# An antibody Fv against Herpetosiphon glutaredoxin

The starting design is an antibody Fv whose heavy chain (HC) and light chain (LC) sit against a helical stretch of Herpetosiphon glutaredoxin and nearby loops. All structures and outcomes here are computed predictions, not laboratory measurements.

Target: MDWQLYMRPGCHLCDEAEQWLEALAHEFQAQLVCINILDDITVYERYKYKIPVLQIAAQSWYYPFNETTIRNALNSIPNPNQGV

Starting design: VH: QVQLQQSDAELVKPGASVKISCKASGYTFTDYNMHWVKQKPEQGLEWIGYIEPESGDTKYNEKFKGKATLTADKSSSTAYMQLNSLTSEDSAVYFCKMGAYGYWGQGTTLTVSS VL: DIVMTQSQKFMSTSLGNRVSVTCKASQNVLDLVAWFQQKPGQSPKTLIYSASTRASGVPDRFTGSGSGTDFTLTINNVQSEDLAEYFCQQDTQGTVTFGGGTKLEIK

Folding the sequences together gives this model.
């Protein structure tokens, strides 16, 4: 399943989150998809004060969040890629 | 297609109140703030405020606190602006707008005659 | 309150020329600036948001630039349909203020 990161160019917090999210997504056998909110004015309206925003399936995380927060959330959910 | 349909022009007397409506279609009404803007003839634009339709929370330009009251009806996808204690200074075209940059309504002309 | 100042109320130009409309913020508004075009008898239309990002369907002869306090809308190769009033807007911290507008006339 794709992980979606809402971001924009020039957002330092977004750049930082992208780096560790890329590695974490790879560890969980997922693909990180970056969504530049500047590409659509309605997406920009929705997220311009909130980025970075991570969305995995129906769950969203609004900043502040970090690798520990996301890792803990993922480990508390049944994951077919975790080996059962 | 996004559309904001505003109520018809109003001619009212000083001291009265008026309620202007803005019916939204073509998007999920509760996903975006509804903004209201005033434009007097040959003058610029003034931001009045917005309402968050999901929560009913509002934010106002200080100039319009006590003058304007913003409400929303989620079931009809309609936002409202009530203007109280009208004076000739309230004569203007009023727009609703989806968010800070989005689609504008066609405008509602308010004339307050002495 | 953040004041947005468009020092030129009227500008006149000829077809094909380049014009620049300026807007100055009373304090740092980052890049949270938009430009609107309002043709006579019409509702405003968004041209630029986030200082330099063109809205969908806006011709590339419209460009926005600036950050912080000084912003410019540049219209290259002015066309007759560009006869309009142009407004800047800031929306830092959820509050909105508009510039006073600049009317562009084409002689």

Numbering is sequential along each chain, and residues without HC or LC belong to the target.

HC Asp31, LC Asp31 and LC Asp91 form salt bridges with target Arg46, Arg8 and Lys48, respectively. HC Tyr32, HC Tyr101 and LC Tyr49 rest against the helical surface between target Leu38 and Glu45.

## 1. LC Asp91Met

Against the target, the LC Asp91Met variant is predicted to perform worse than the starting design. The aspartate pairs with Lys48 and hydrogen-bonds to target Tyr49 through both backbone and side chain. Methionine yields no reliable pose, probably because it cannot replace the carboxylate.

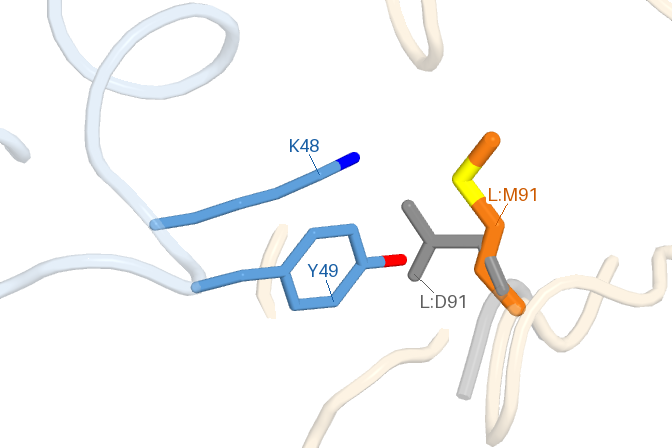
LC Asp91Met is overlaid on the earlier pose, with the old side chain gray, the new one orange, and target Lys48 and Tyr49 blue. Dashes in these pictures mark polar contacts in a single prediction; the text counts only contacts that most of the models share.

## 2. HC Asp31Glu, LC Asp31Leu, LC Asp91Leu

Applied to the starting design, these swaps disfavor predicted binding. Glutamate keeps the charge facing Arg46, but the leucines remove the partners of Arg8 and Lys48. The Fv's placement becomes uncertain, plausibly from lost charge pairing, though no single swap can be blamed.

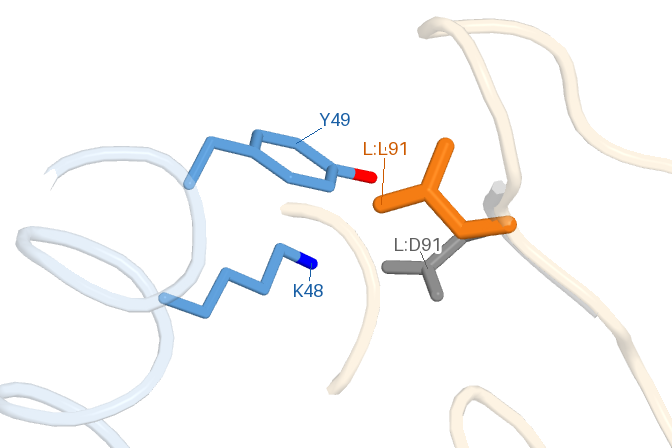
LC Asp91Leu is overlaid on the earlier pose beside target Lys48 and Tyr49.

## 3. HC Met98Lys, LC Asp31Glu, LC Tyr49Met

This variant is expected to show weaker binding than the starting design. It adds charge where methionine grazes Thr42 and Glu45, lengthens the partner of Arg8, and removes a ring lying against Leu38, Ile41 and Tyr44. No dependable pose emerges, and any of the swaps could be responsible.

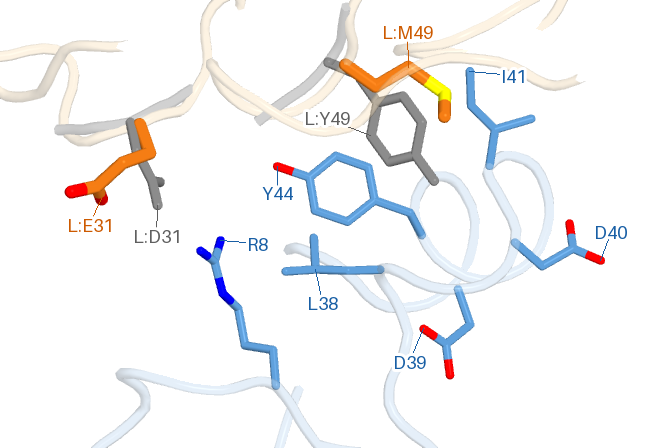
LC Tyr49Met and LC Asp31Glu are overlaid on the earlier pose near target Arg8, Leu38, Ile41 and Tyr44.

## 4. HC Gly99His

For HC Gly99His, we'd expect binding to be weaker than the starting design's. This CDR-H3 glycine only brushes Glu45, so lost contacts explain little. Histidine leaves the pose unsettled, perhaps because the loop needs glycine's small size or flexibility.

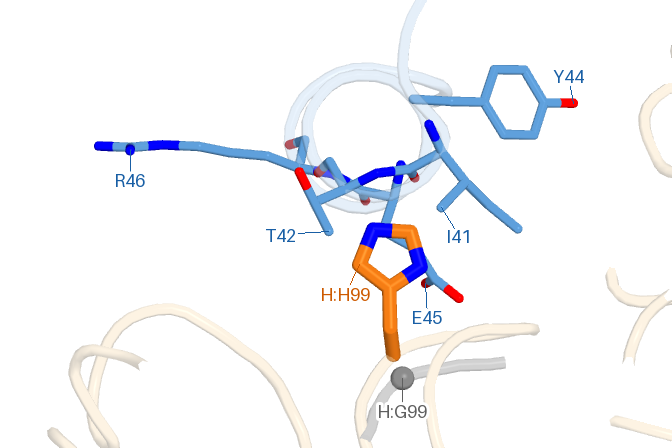
HC Gly99His is overlaid on the earlier pose near target Thr42, Glu45 and Arg46.

## 5. HC Ala100His

The HC Ala100His variant is predicted to perform worse than the starting design. Alanine hydrogen-bonds to Glu45 through its backbone. Histidine could in principle do the same, so its uncertain placement may reflect crowding.

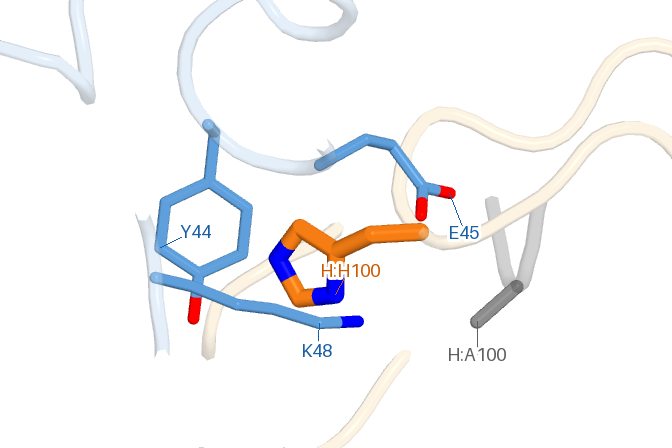
HC Ala100His is overlaid on the earlier pose near target Tyr44, Glu45 and Lys48.

## 6. HC Tyr101Trp

Applied to the starting design, HC Tyr101Trp disfavors modelled binding. Tyrosine lies against Ile41, Tyr44, Glu45 and Lys48, hydrogen-bonding to Lys48 and, through its backbone, to Glu45. Tryptophan gives no trustworthy pose, suggesting that its larger ring fits poorly.

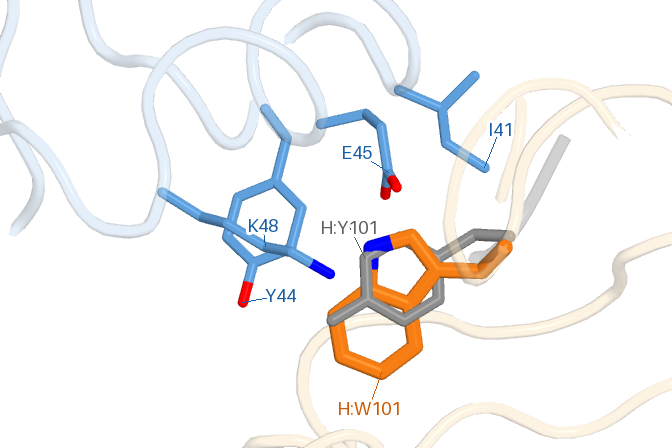
HC Tyr101Trp appears with target Ile41, Tyr44, Glu45 and Lys48.

## 7. LC Leu32Tyr

The LC Leu32Tyr variant is expected to show stronger binding than the starting design. Leucine scarcely reaches target Tyr44 and Tyr49, whereas tyrosine settles against Lys48 and Tyr49 and hydrogen-bonds to the Lys48 backbone. Its longer reach and polar tip probably suit this loop. The swap is carried forward.

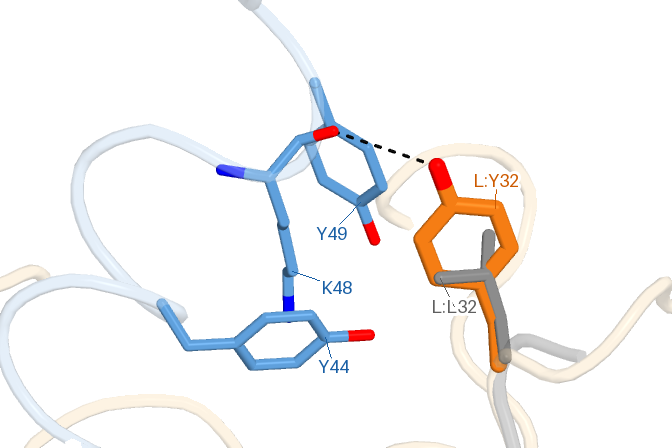
LC Leu32Tyr appears with target Tyr44, Lys48 and Tyr49.

## 8. HC Gly99Glu, LC Tyr32Ser, LC Tyr49Phe

For this variant, we'd expect binding to be far weaker than that of the best design so far. Serine gives up the newly gained ring, phenylalanine lacks the hydroxyl that bonds to the backbone of Leu38 and Ile41, and glutamate brings like charge near Glu45. Each may contribute, and the pose is unresolved.

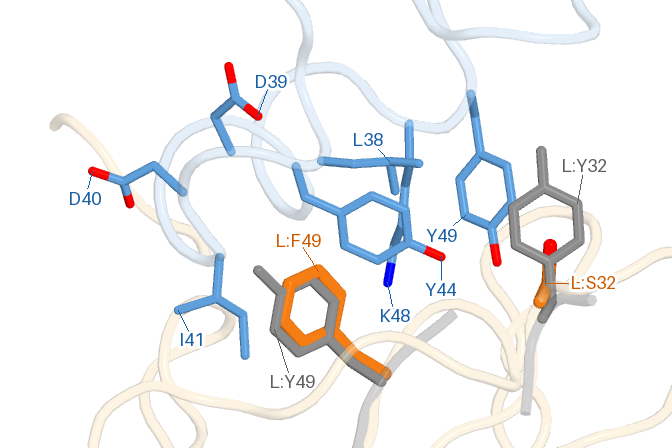
LC Tyr49Phe and LC Tyr32Ser appear with target Leu38, Ile41, Tyr44, Lys48 and Tyr49.

## 9. LC Tyr49Trp

Against the target, LC Tyr49Trp is predicted to perform far worse than the best design so far. This framework tyrosine rests on Ile41 and Tyr44 while bonding to the target backbone. Tryptophan cannot be placed reliably, suggesting that aromatic character is insufficient without tyrosine's shape or hydroxyl.

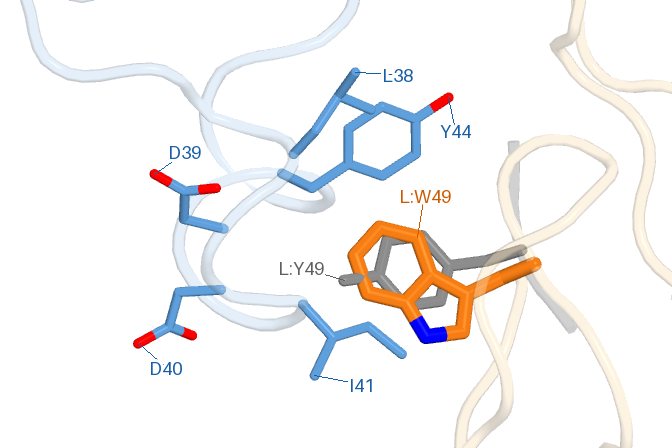
LC Tyr49Trp appears with target Leu38, Ile41 and Tyr44.

## 10. HC Tyr32Ala

Applied to the best design so far, HC Tyr32Ala disfavors predicted binding. Tyrosine leans on Thr42, while alanine merely grazes Glu45. HC Asp31 gains packing against Arg46, but HC Tyr101 and LC Tyr32 lose their hydrogen bonds to Lys48, so trimming this side chain seems to disturb the wider interface.

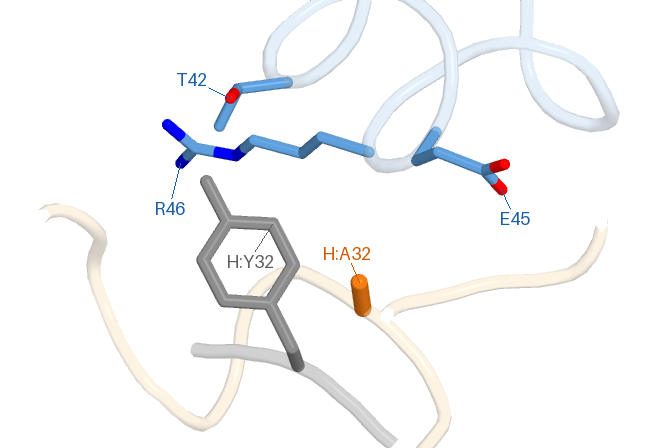
HC Tyr32Ala appears with target Thr42, Glu45 and Arg46.

## 11. HC Ala100Thr, LC Ser50Arg, LC Asp91Gly

This variant is expected to show far weaker binding than the best design so far. Threonine adds a branch beside Glu45, arginine replaces a small residue against Tyr44 and brings positive charge near Arg8, and glycine forfeits the Lys48 salt bridge. No credible pose results, and the effects cannot be separated.

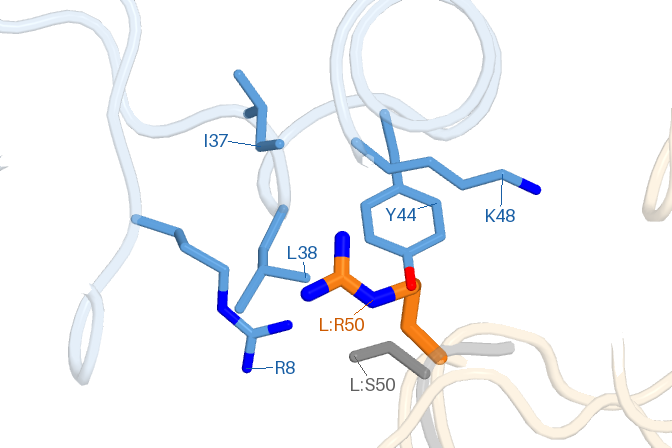
LC Ser50Arg is overlaid on the earlier pose near target Arg8, Leu38, Tyr44 and Lys48.

## 12. LC Asp31Asn, LC Ser50Glu, LC Asp91Tyr

With these swaps, we'd expect binding to be far weaker than that of the best design so far. Arg8 and Lys48 lose their aspartate partners, and the Fv's position becomes doubtful. The new glutamate beside Tyr44 apparently fails to compensate and may itself fit poorly.

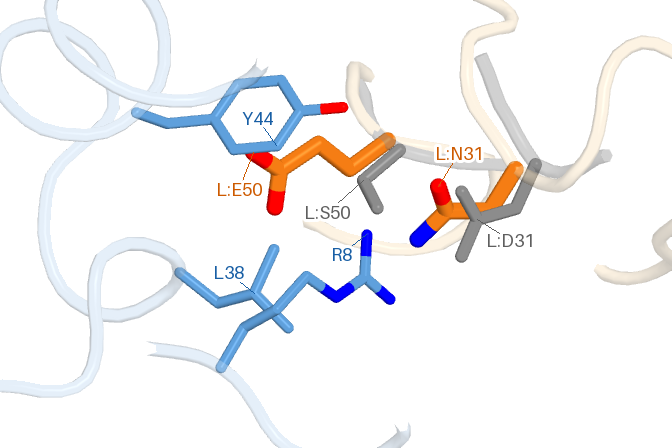
LC Ser50Glu and LC Asp31Asn are overlaid on the earlier pose near target Arg8, Leu38 and Tyr44.

## 13. HC Tyr101Ser

Against the target, HC Tyr101Ser is predicted to perform far better than the best design so far. Serine gives up the ring's packing and the bond to Lys48, but keeps the backbone hydrogen bond to Glu45 and engages that residue with its hydroxyl too.

Elsewhere, HC Asp31 and HC Tyr32 now press against Arg46, and HC Met98 against Thr42. The smaller residue may let the heavy chain sit closer, which would also fit tryptophan's poor showing. The swap is carried forward.

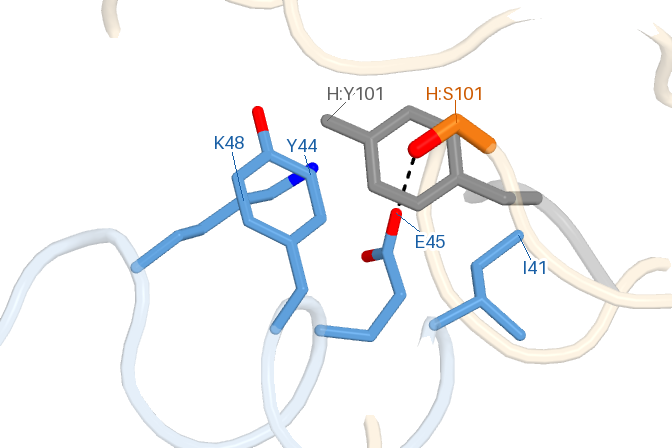
HC Tyr101Ser appears with target Ile41, Tyr44, Glu45 and Lys48.

## 14. HC Glu52Asp

Applied to the best design so far, HC Glu52Asp is predicted to be roughly binding-neutral. Neither acid makes lasting contact with the target, which probably explains the indifference. The swap is not kept here.

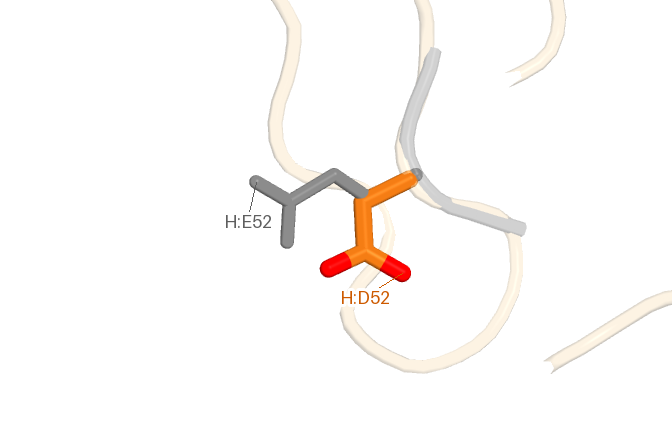
HC Glu52Asp appears with no target residue close enough to draw.

## 15. LC Gly94Lys

The LC Gly94Lys variant is expected to bind about on par with the best design so far. Lysine lies against target Tyr49, which glycine only skims, yet the added contact brings no clear benefit. Glycine stays.

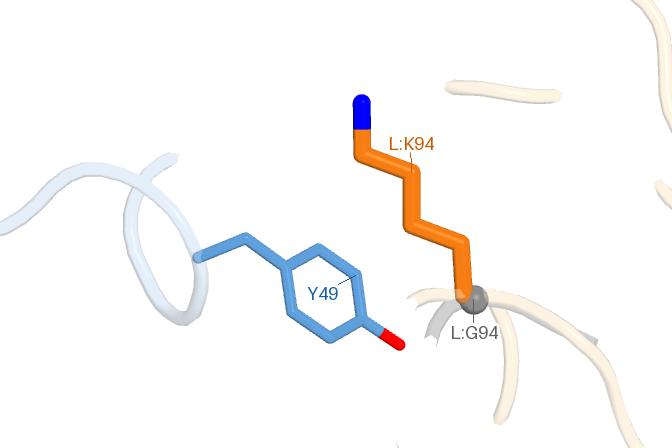
LC Gly94Lys appears with target Tyr49.

## 16. HC Tyr32Asn, HC Glu52Asp, LC Gln93Ile

For this variant, we'd expect binding to be stronger than that of the best design so far. Asparagine loses tyrosine's packing against Thr42 but keeps the hydrogen bond to its backbone, still rests on Glu45 and Arg46, and adds a bond to the Arg46 backbone. HC Asp52 has no steady contact, LC Ile93 newly brushes target Tyr49, and LC Thr46 loses its packing against Ile41.

The new hydrogen bond is a plausible contributor, but the gain can be credited only to the combination. All three swaps are kept.

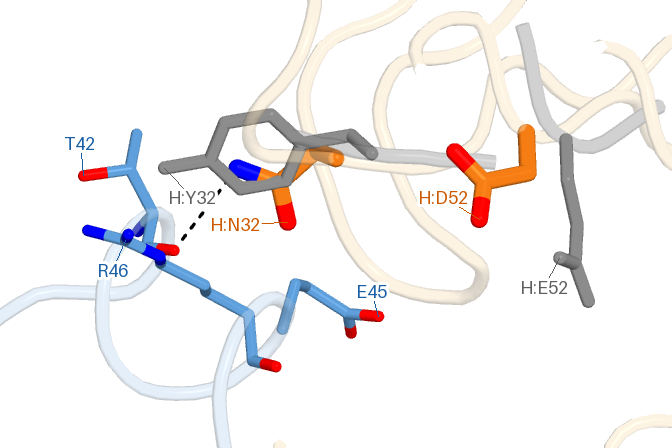
HC Tyr32Asn and HC Glu52Asp appear with target Thr42, Glu45 and Arg46.

## The final design and what the target favors

Variant 16 is the best overall, carrying HC Tyr32Asn, HC Glu52Asp, HC Tyr101Ser, LC Leu32Tyr and LC Gln93Ile. Its interface is modelled with confidence, and its predicted binding is far better than the starting design's.

Final design: VH: QVQLQQSDAELVKPGASVKISCKASGYTFTDNNMHWVKQKPEQGLEWIGYIDPESGDTKYNEKFKGKATLTADKSSSTAYMQLNSLTSEDSAVYFCKMGASGYWGQGTTLTVSS VL: DIVMTQSQKFMSTSLGNRVSVTCKASQNVLDYVAWFQQKPGQSPKTLIYSASTRASGVPDRFTGSGSGTDFTLTINNVQSEDLAEYFCQQDTIGTVTFGGGTKLEIK

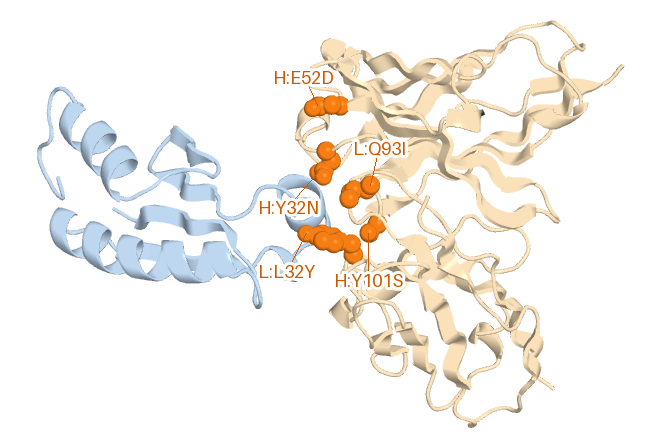
The final complex shows the target in pale blue and the binder in pale orange, with side chains changed from the start as orange spheres.

The predictions favor aspartates at HC 31, LC 31 and LC 91, facing target Arg46, Arg8 and Lys48, although only LC 91 is tested alone. They favor tyrosines at LC 32 and LC 49, where a ring can pack while its hydroxyl reaches the target backbone. Around target Thr42, Glu45 and Arg46, they favor a small hydrogen-bonding serine at HC 101 and a side chain at HC 32 that both packs and bonds, such as asparagine.

The changes to avoid, by the same predictions, are removing the light chain's salt-bridging acids, replacing its contacting tyrosines, trimming HC 32 to alanine, and adding bulk at HC 99 to 101, where small residues appear to fit best against Glu45.